The starting design was an antibody Fv set against a bacterial ArsR family transcriptional regulator, spanning a helical patch and a neighbouring pair of strands.

Target sequence: MKLLFHPKRNEIELSSVLQALSDPIRLNIVAEIQLNGEKPCSYFEVPIAKSTMSHHLRTLREAGVVFVRRQGTQRFISIRTKDLEDKFPGLLHSILNAFEVSSKK

Starting Fv: VH: EVQLVESGGGLVQPGGSLRLSCAASGFSIDLHSIHWVRQAPGKGLEWVASIDTFDGDTSYADSVKGRFTISADTSKNTAYLQMNSLRAEDTAVYYCARLNYIPIPGGRPDDSTYWGQGTLVTVSS VL: DIQMTQSPSSLSASVGDRVTITCRASQSIDDKNFAWYQQKPGKAPKLLIYSASTLQSGVPSRFSGSRSGTDFTLTISSLQPEDFATYYCQQFSDDLRVTFGQGTKVELK

In silico complex, binder last:
């Protein structure tokens, strides 16, 4: 069984986190998980066959923003809240709050 | 609606090869695991192989390891089972399935388990 | 691999009978990774119970699942004519491996 790559806490880099969150689709994904908690990865699928959603989720995982765990036949995604708050206090909250404000018109 | 449709079954001689297809509609295989399960005539269910399309991770039953290869083409929304070195004991109806039975509160109604109709593979001289 | 042993392999029962099917795992498994299926002749399997004891949507309340140690039990409290079928237990591992029990055929007398 292939293990999913997640950077260790001390390997999470600010530039990687900011790059992973620099896309509106990925901001929406993280905002949804922040509001509603852990979700199956399939929650984020689109109805037509496109590979772009799996790329977005992998980008967040490899930057250390989210954690993907396996349970039986499914994968579940959550925010690495403790790790991000330890490394970058207040960062994620500020980004998501700014995103929410900027999305209102 | 969610559908899985198997194809590619047929009659083949021992030692032969066959490729099965599992065409998905109503959902993207991109974020799911796809499974092949077979059932010999009058026998029980036997898991064959699984693929997690996210990172391409695979698992195989010991009875088929080294002879069968599961794969997926997300651009065609289709999973495949390449069967080589076929034996008489591989004779079965082959199902593909999406097996999602750990629901999360607030999940979508279409996150459940789905099975195809099956495709018959017969291995005989 | 985890082996799943079902008993009995078949049984005959009358409408209204209480039916009990057991499935023994060769080692401890997580309830979340255990399910029961029903399969009628000529059809694909249908999920009945997931996470060992939770009924799938649309499954009648006469079906129930329970666990004691490595023994899992499916109970039909009052057998109905539509319950004639073969029943399978299943476990999943987190490494994408799947195991089915051998099946239990329930026949009407």
């Amino acid at each position: 069984m292939k293990l999913l790559f997640h950077p260790k806490r001390n390997e999470i880099e600010l530039s990687s986190v900011l790059q992973a969150l620099s896309d509106p689709i990925r901001l929406n994904i993280v905002a949804e998980i922040q509001l509603n908690g852990e979700k199956p990865c399939s929650y984020f699928e689109v109805p037509i066959a496109k590979s772009t959603m799996s790329h977005h989720l992998r980008t967040l995982r490899e930057a250390g923003v989210v954690f993907v765990r396996r349970q039986g036949t499914q994968r579940f995604i959550s925010i690495r809240t403790k790790d991000l708050e330890d490394k970058f206090p207040g960062l994620l909250h500020s980004i998501l709050n700014a995103f929410e404000v900027s999305s209102k018109k | 609606e969610v559908q899985l449709v198997e194809s590619g079954g047929g009659l083949v001689q021992p030692g032969g090869s066959l490729r099965l297809s599992c065409a998905a509609s109503g959902f993207s295989i991109d974020l799911h695991s796809i499974h092949w399960v077979r059932q010999a005539p009058g026998k029980g269910l036997e898991w064959v192989a699984s693929i997690d399309t996210f990172d391409g991770d695979t698992s195989y039953a010991d009875s088929v390891k080294g002879r069968f290869t599961i794969s997926a083409d997300t651009s065609k929304n289709t999973a495949y089972l390449q069967m080589n070195s076929l034996r008489a004991e591989d004779t079965a109806v082959y199902y593909c399935a999406r097996l999602n039975y750990i629901p999360i509160p607030g999940g979508r109604p279409d996150d459940s388990t789905y099975w195809g109709q099956g495709t018959l593979v017969t291995v005989s001289s | 691999d985890i082996q799943m042993t079902q008993s009995p392999s078949s049984l005959s029962a009358s409408v209204g009978d209480r039916v009990t099917i057991t499935c023994r795992a060769s080692q401890s498994i997580d309830d979340k990774n255990f399910a029961w299926y029903q399969q009628k002749p000529g059809k694909a399997p249908k999920l009945l119970i997931y996470s060992a004891s939770t009924l799938q949507s649309g499954v009648p309340s006469r079906f129930s699942g329970s666990r004691s140690g490595t023994d899992f039990t499916l109970t039909i409290s009052s057998l109905q004519p539509e319950d004639f079928a073969t029943y399978y237990c299943q476990q999943f591992s987190d490494d994408l491996r799947v195991t089915f029990g051998q099946g239990t055929k329930v026949e009407l007398k």

Numbering runs sequentially along each chain; antibody residues are labelled VH or VL, and all others belong to the target. Every structure and every effect on binding here came from computation, not experiment.

CDR-H1 lay on the helices, with VH Leu31 against Cys41, Ser42, Met53 and Ser54. CDR-H2 met Arg70, Arg75 and the target's N-terminus. CDR-H3 and the light chain surrounded the turn at Gly72 and Thr73 and the strands flanking it. Each mutant was compared with the incumbent, the best design up to that point.

## Mutant 1: VH His32Thr

Engineered into the starting design, VH His32Thr loosened predicted binding. The CDR-H1 histidine had rested on Ser42 and hydrogen-bonded to Glu45. The mutant could not be placed reliably, but threonine may simply be too short to do both jobs.

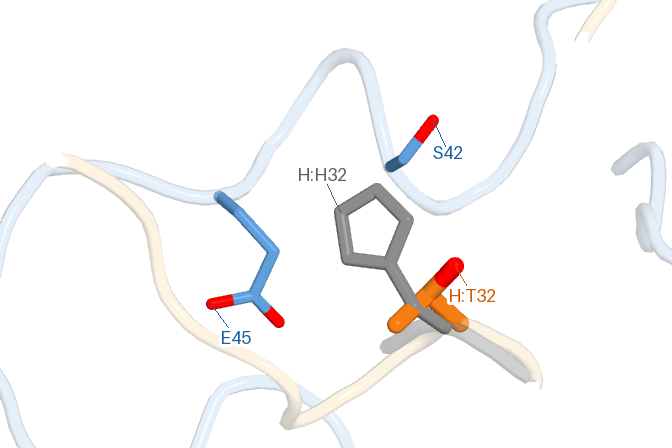
VH His32Thr near Ser42 and Glu45, with the old side chain gray, the new one orange and target residues blue. In every panel, a dashed line is a polar contact in that particular model; the text follows the consensus of the predictions, so the two can differ.

## Mutant 2: VH His32Thr, VH Tyr101Phe, VL Asp94Ser

VH His32Thr, VH Tyr101Phe and VL Asp94Ser left the Fv a weaker predicted binder, again with an uncertain orientation. VH Tyr101 had bonded to Gln74 through its backbone, which phenylalanine could also do. VL Asp94 had lain against Arg70 and hydrogen-bonded to the Gly72 backbone. Since the histidine mutation was unfavorable alone, little could be learned about the other two.

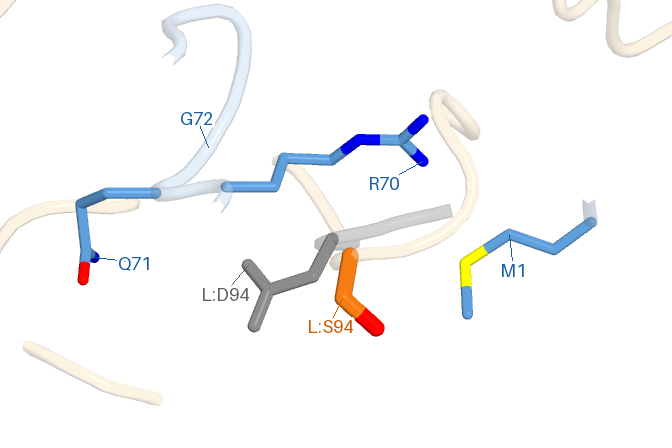
VL Asp94Ser beside Met1, Arg70, Gln71 and Gly72.

## Mutant 3: VH Ile104Val

With VH Ile104Val, computed binding stayed about level with the incumbent's. Valine kept the CDR-H3 contacts with Pro40 and Phe76, suggesting that a smaller branched hydrophobe sufficed. Nearby, VH Arg108 gained a bond to the Glu45 backbone, while VH Tyr101 lost its bond to Gln74 and VH Ile102 left Gln71 and Phe76. The mutation was not kept.

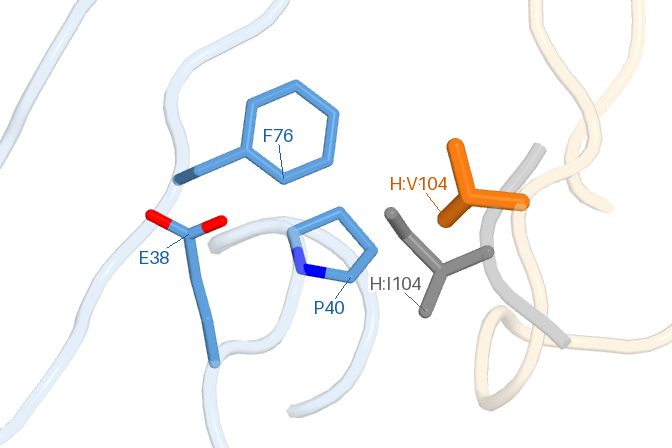
VH Ile104Val beside Glu38, Pro40 and Phe76.

## Mutant 4: VH Asp52Gln, VH Phe54Gln, VL Phe92Pro

As for VH Asp52Gln, VH Phe54Gln and VL Phe92Pro, predicted binding improved greatly, and this mutant became the incumbent. In CDR-H2, VH Gln52 gave up the aspartate's salt bridges to Arg70 and Arg75, but still leaned on Arg75 and hydrogen-bonded to the Thr73 backbone. VH Phe54 had touched Ser54, Leu57 and Arg75; glutamine met Cys41 and Arg75 instead. VL Pro92 covered Gly72 and Thr73, as phenylalanine had.

VH Ser33 and VL Leu96 also closed on Thr73, and VH Asp57 paired with Arg75, while VH Asp55 and VH Arg108 lost salt bridges to Arg61 and Glu45. Removing two bulky rings may have let the turn seat more snugly, though no single mutation could be credited.

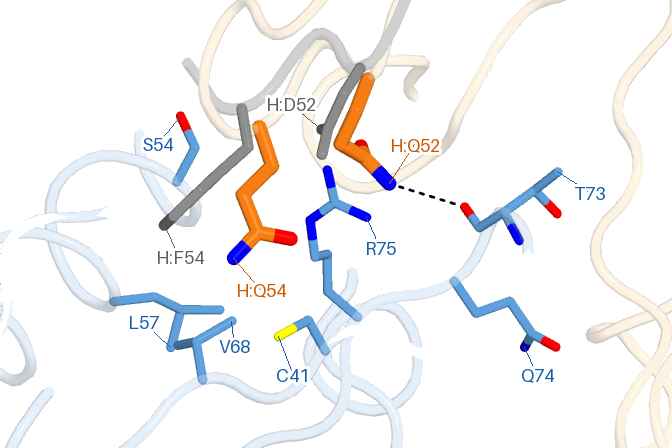
VH Phe54Gln and VH Asp52Gln among Cys41, Ser54, Leu57, Thr73 and Arg75.

## Mutant 5: VH Ser33Arg, VH Tyr101Arg, VL Pro92Phe

Per the model, VH Ser33Arg, VH Tyr101Arg and VL Pro92Phe probably lowered affinity sharply, and no dependable complex emerged. VH Ser33 had hydrogen-bonded to the Thr73 backbone, VH Tyr101 had only grazed Gln74, and VL Pro92 had covered the turn. Two arginines and a restored ring could have crowded this region, which already carried positive charge at Arg70 and Arg75.

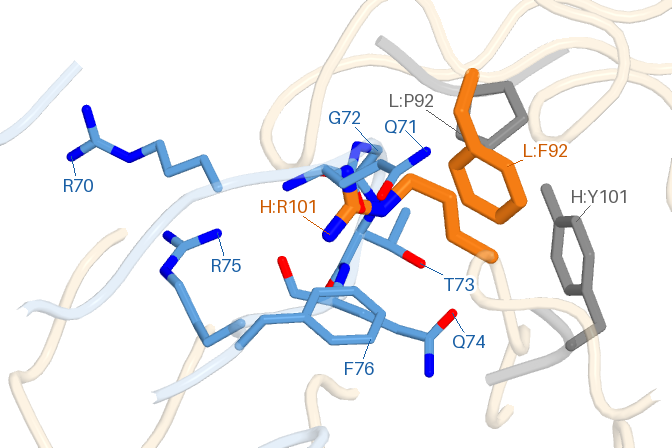
VH Tyr101Arg and VL Pro92Phe overlaid on the earlier pose, beside Arg70 through Phe76.

## Mutant 6: VH Gln54Ala, VH Leu99Phe, VL Asp94Ser

Introduced into the incumbent, VH Gln54Ala, VH Leu99Phe and VL Asp94Ser greatly loosened modelled binding. Alanine lost Cys41 and merely brushed Ser54 and Arg75. VH Phe99 retained the leucine's backbone bond to Thr73, but VL Ser94 lost the aspartate's hold on Arg70 and Gly72. The Fv shifted, VH Ser33 and VH Gln52 lost contacts with Thr73, and VH Asp55 left Leu4. The shortened side chains plausibly gave too little support, although the added ring may also have contributed.

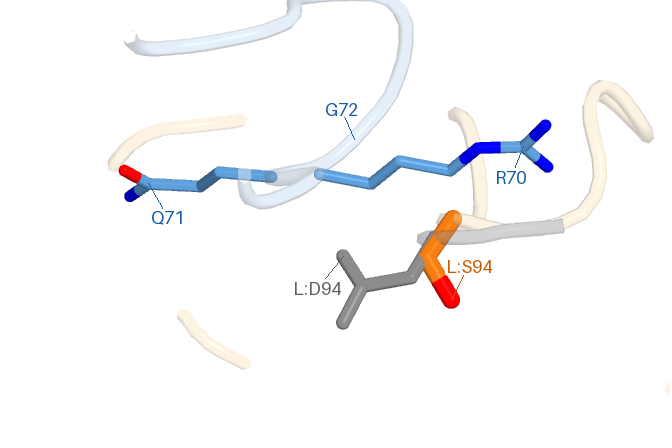
VL Asp94Ser beside Arg70, Gln71 and Gly72.

## Mutant 7: VH Arg108Ser

VH Arg108Ser made the Fv a weaker binder in the prediction. The CDR-H3 arginine had lain against Tyr43 and hydrogen-bonded to its backbone, whereas serine made no lasting contact. VH Ile104 also left Phe76, VL Pro92 left Gly72, and VL Asp94 left Arg70, so the long side chain may have steadied the wider interface.

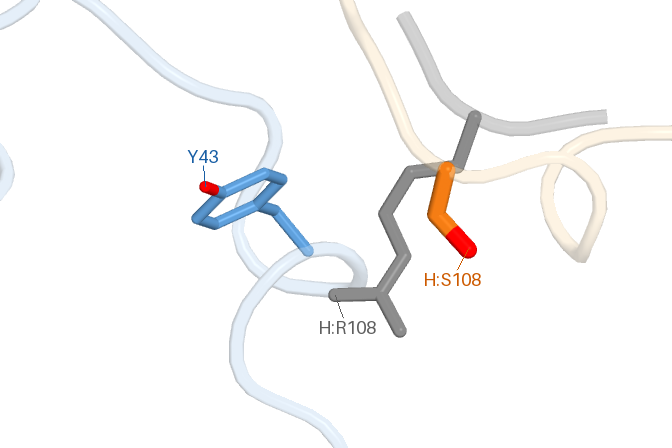
VH Arg108Ser beside Tyr43.

## Mutant 8: VL Ser93Arg

For VL Ser93Arg, predicted binding improved, and the mutation was carried forward. Both serine and arginine only skimmed Gly72 and Thr73 from CDR-L3. VL Asn33 regained a hydrogen bond to Gln71, but VH Ser33 and VH Gln52 lost contacts with Thr73, and VL Pro92 lost Gly72. These contacts did not explain the gain.

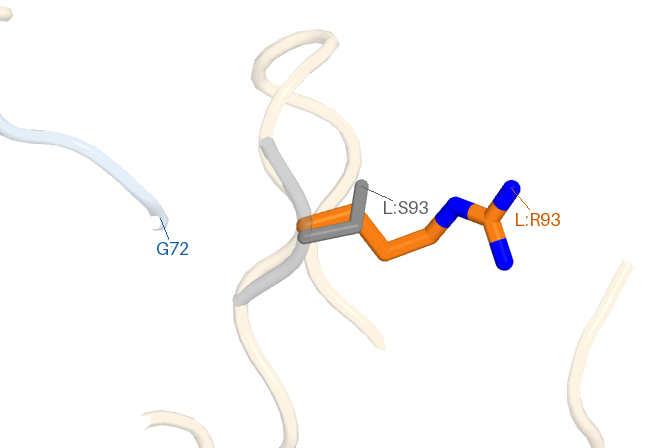
VL Ser93Arg near Gly72.

## Mutant 9: VH Leu31Asp, VH Asp55Glu, VL Leu96Phe

When VH Leu31Asp, VH Asp55Glu and VL Leu96Phe were combined, computed binding suffered badly and the docking became unreliable. VH Leu31 had nestled among Cys41, Ser42, Phe44, Met53, Ser54 and Leu57, a largely nonpolar patch where burying a carboxylate should be costly. That was a likely cause, but it was not isolated. Glutamate also lengthened VH Asp55, which had engaged Lys2, Leu4 and Arg75, and phenylalanine added bulk where VL Leu96 had grazed Thr73 and Arg75.

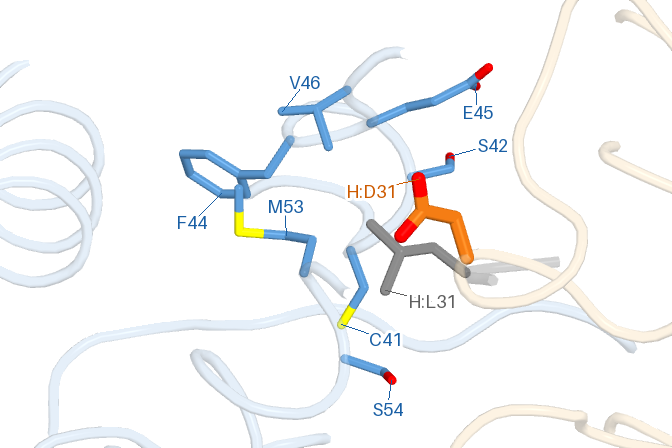
VH Leu31Asp overlaid on the earlier pose, among Cys41, Ser42, Phe44, Met53 and Ser54.

## Mutant 10: VH Gln54Tyr

According to the model, VH Gln54Tyr probably cut affinity steeply, leaving no trustworthy placement. Glutamine had fitted against Cys41 and Arg75, and tyrosine may have been too large there. The starting design had accommodated phenylalanine, so the extra hydroxyl or the altered surroundings could have mattered too.

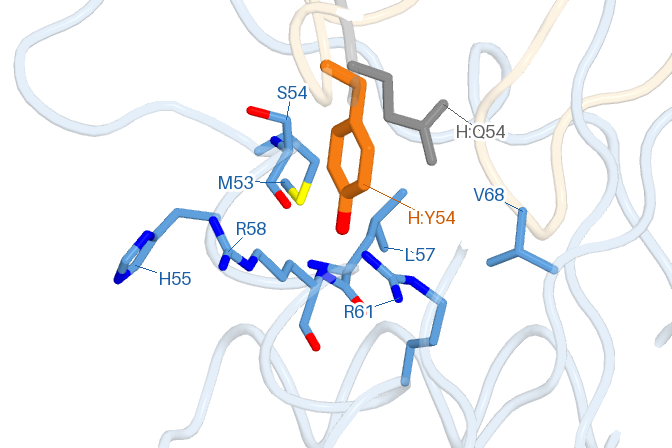
VH Gln54Tyr overlaid on the earlier pose, near Ser54, Leu57, Arg58 and Val68.

## Mutant 11: VH Asn100Asp, VH Gly106Glu, VL Pro92Glu

Built into the incumbent, VH Asn100Asp, VH Gly106Glu and VL Pro92Glu tightened predicted binding, and all three were kept. VH Asp100 touched Gln74 as asparagine had, and VH position 106 remained without a stable contact. Where proline had by now only skimmed the turn, VL Glu92 lay against Gly72 and Thr73 and hydrogen-bonded to the threonine's backbone and side chain.

VH Ser33 returned to Thr73, VH Ile102 settled on Gln74, and VL Asp30 bonded to Gln71. Meanwhile VH Asp57 lost its salt bridges to Arg70 and Arg75, and VH Leu99 its bond to Thr73. A carboxylate suits the turn's hydrogen-bond donors, making VL Glu92 an appealing explanation, but it was never tested alone.

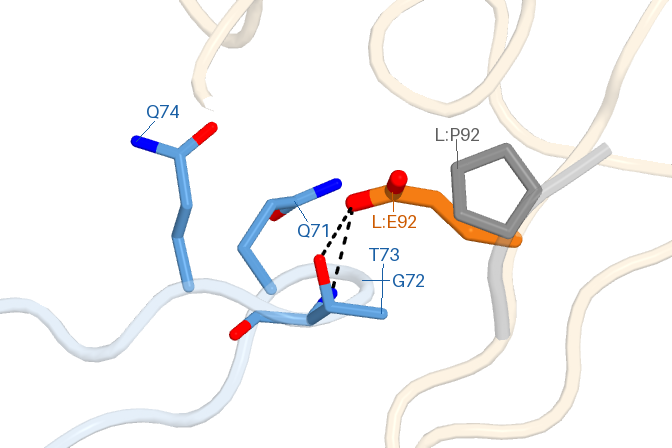
VL Pro92Glu beside Gln71, Gly72, Thr73 and Gln74.

## Mutant 12: VH Ser28Tyr, VH Leu31Gly, VL Asp30Gly

VH Ser28Tyr, VH Leu31Gly and VL Asp30Gly left a far weaker predicted binder with no well-defined position. The glycines removed both the leucine on the helical patch and the aspartate bonded to Gln71, and may have made their loops floppier. Tyrosine added bulk where serine had scarcely reached Glu45 and Val46. The individual effects could not be separated.

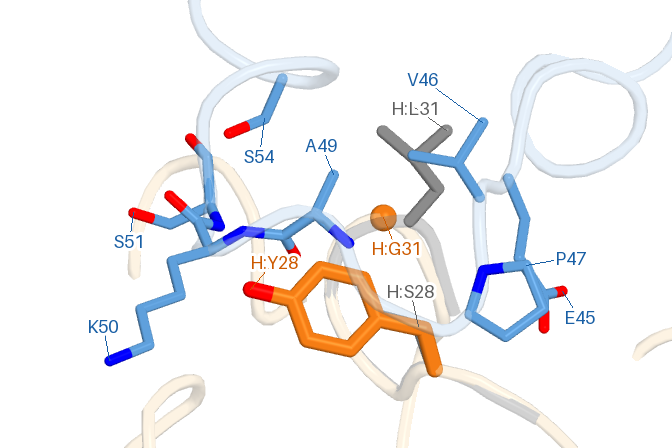
VH Leu31Gly and VH Ser28Tyr overlaid on the earlier pose, near Glu45, Val46, Ser51 and Ser54.

## Mutant 13: VH Gln54Val

After VH Gln54Val, modelled binding was essentially unchanged, and the incumbent stayed. Glutamine had touched Cys41; valine touched both Cys41 and Arg75. VL Asp94 gained a backbone bond to Arg75, and VH Leu31 lost Glu45. With polar and nonpolar residues faring alike, moderate size appeared more important here than an amide.

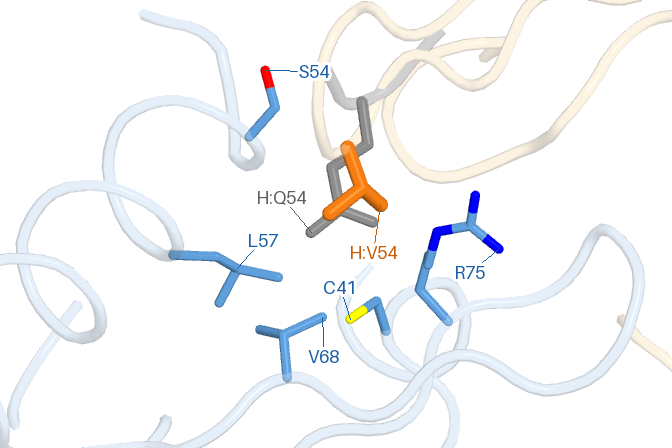
VH Gln54Val among Cys41, Ser54, Leu57, Val68 and Arg75.

## Mutant 14: VH Gln54Arg, VH Gly56Ala, VL Asp30Met

In the case of VH Gln54Arg, VH Gly56Ala and VL Asp30Met, predicted binding suffered heavily and the complex was poorly determined. Arginine replaced the glutamine on Cys41 with a long cation near Arg75. Alanine may have strained CDR-H2 where glycine had brushed Lys2, and methionine was a poor substitute for the aspartate bonded to Gln71. Any of these could have contributed.

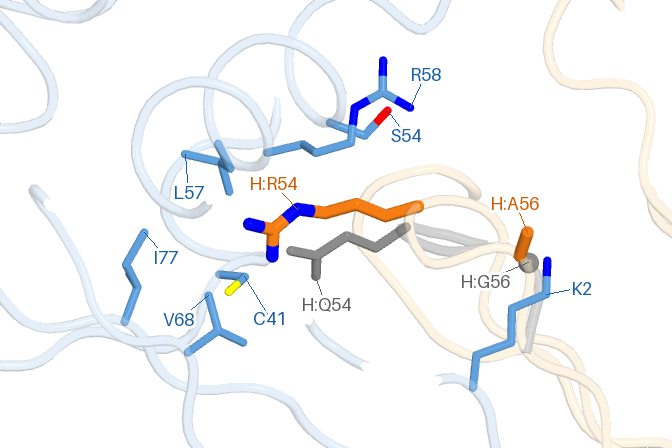
VH Gln54Arg and VH Gly56Ala overlaid on the earlier pose, near Lys2, Cys41, Leu57 and Arg58.

## Mutant 15: VH Asp55Gly, VH Pro105Val, VL Leu96Met

By the model's estimate, VH Asp55Gly, VH Pro105Val and VL Leu96Met probably reduced affinity severely, with no credible arrangement to inspect. VH Asp55 had rested on Leu4 and bonded to Lys2 through its backbone, VL Leu96 had pressed on Thr73, and VH Pro105 had just reached Glu38. Lost packing and more flexible loops were possible causes.

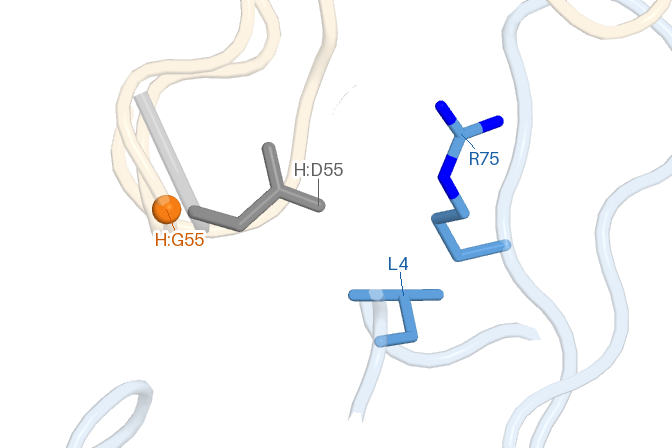
VH Asp55Gly overlaid on the earlier pose, near Leu4 and Arg75.

## The final design

Mutant 11 was the best overall, with a confidently modelled interface and far better predicted binding than the start. It carried VH Asp52Gln, VH Phe54Gln, VH Asn100Asp, VH Gly106Glu, VL Phe92Glu and VL Ser93Arg.

Final Fv: VH: EVQLVESGGGLVQPGGSLRLSCAASGFSIDLHSIHWVRQAPGKGLEWVASIQTQDGDTSYADSVKGRFTISADTSKNTAYLQMNSLRAEDTAVYYCARLDYIPIPEGRPDDSTYWGQGTLVTVSS VL: DIQMTQSPSSLSASVGDRVTITCRASQSIDDKNFAWYQQKPGKAPKLLIYSASTLQSGVPSRFSGSRSGTDFTLTISSLQPEDFATYYCQQERDDLRVTFGQGTKVELK

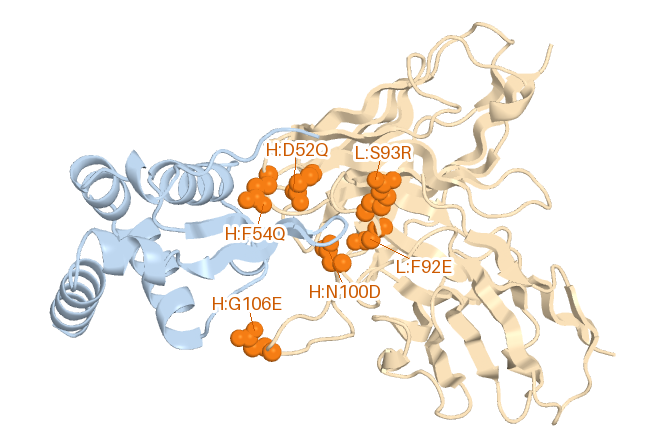
The whole final complex, with the target pale blue, the binder pale orange and side chains that differ from the start as orange spheres.

On the helical patch, the predictions favor a hydrophobe at VH 31, histidine at VH 32 to reach Ser42 and Glu45, and a medium-sized neutral residue at VH 54, either glutamine or valine. Around Gln71 to Gln74, they favor close polar contacts from VH Ser33, VL Asp30, VL Asn33, VL Glu92 and VL Asp94, supported by the CDR-H3 backbone and by packing from VH Ile102 and VL Leu96. VH Gln52 covers Arg75, VH Asp55 and VH Asp57 hold the N-terminus, and either isoleucine or valine at VH 104 suits Pro40. Arginines at VH 108 and VL 93 are also favored, although neither makes a firm contact in the final model. Salt bridges to Arg70 and Arg75 appear dispensable.

The clearest things to avoid are threonine at VH 32, tyrosine at VH 54 and serine at VH 108. More tentatively, since the evidence came from combined mutations, the predictions argue against charging or removing the VH 31 side chain, adding bulky cations near the turn, and stripping back the aspartates that touch the target.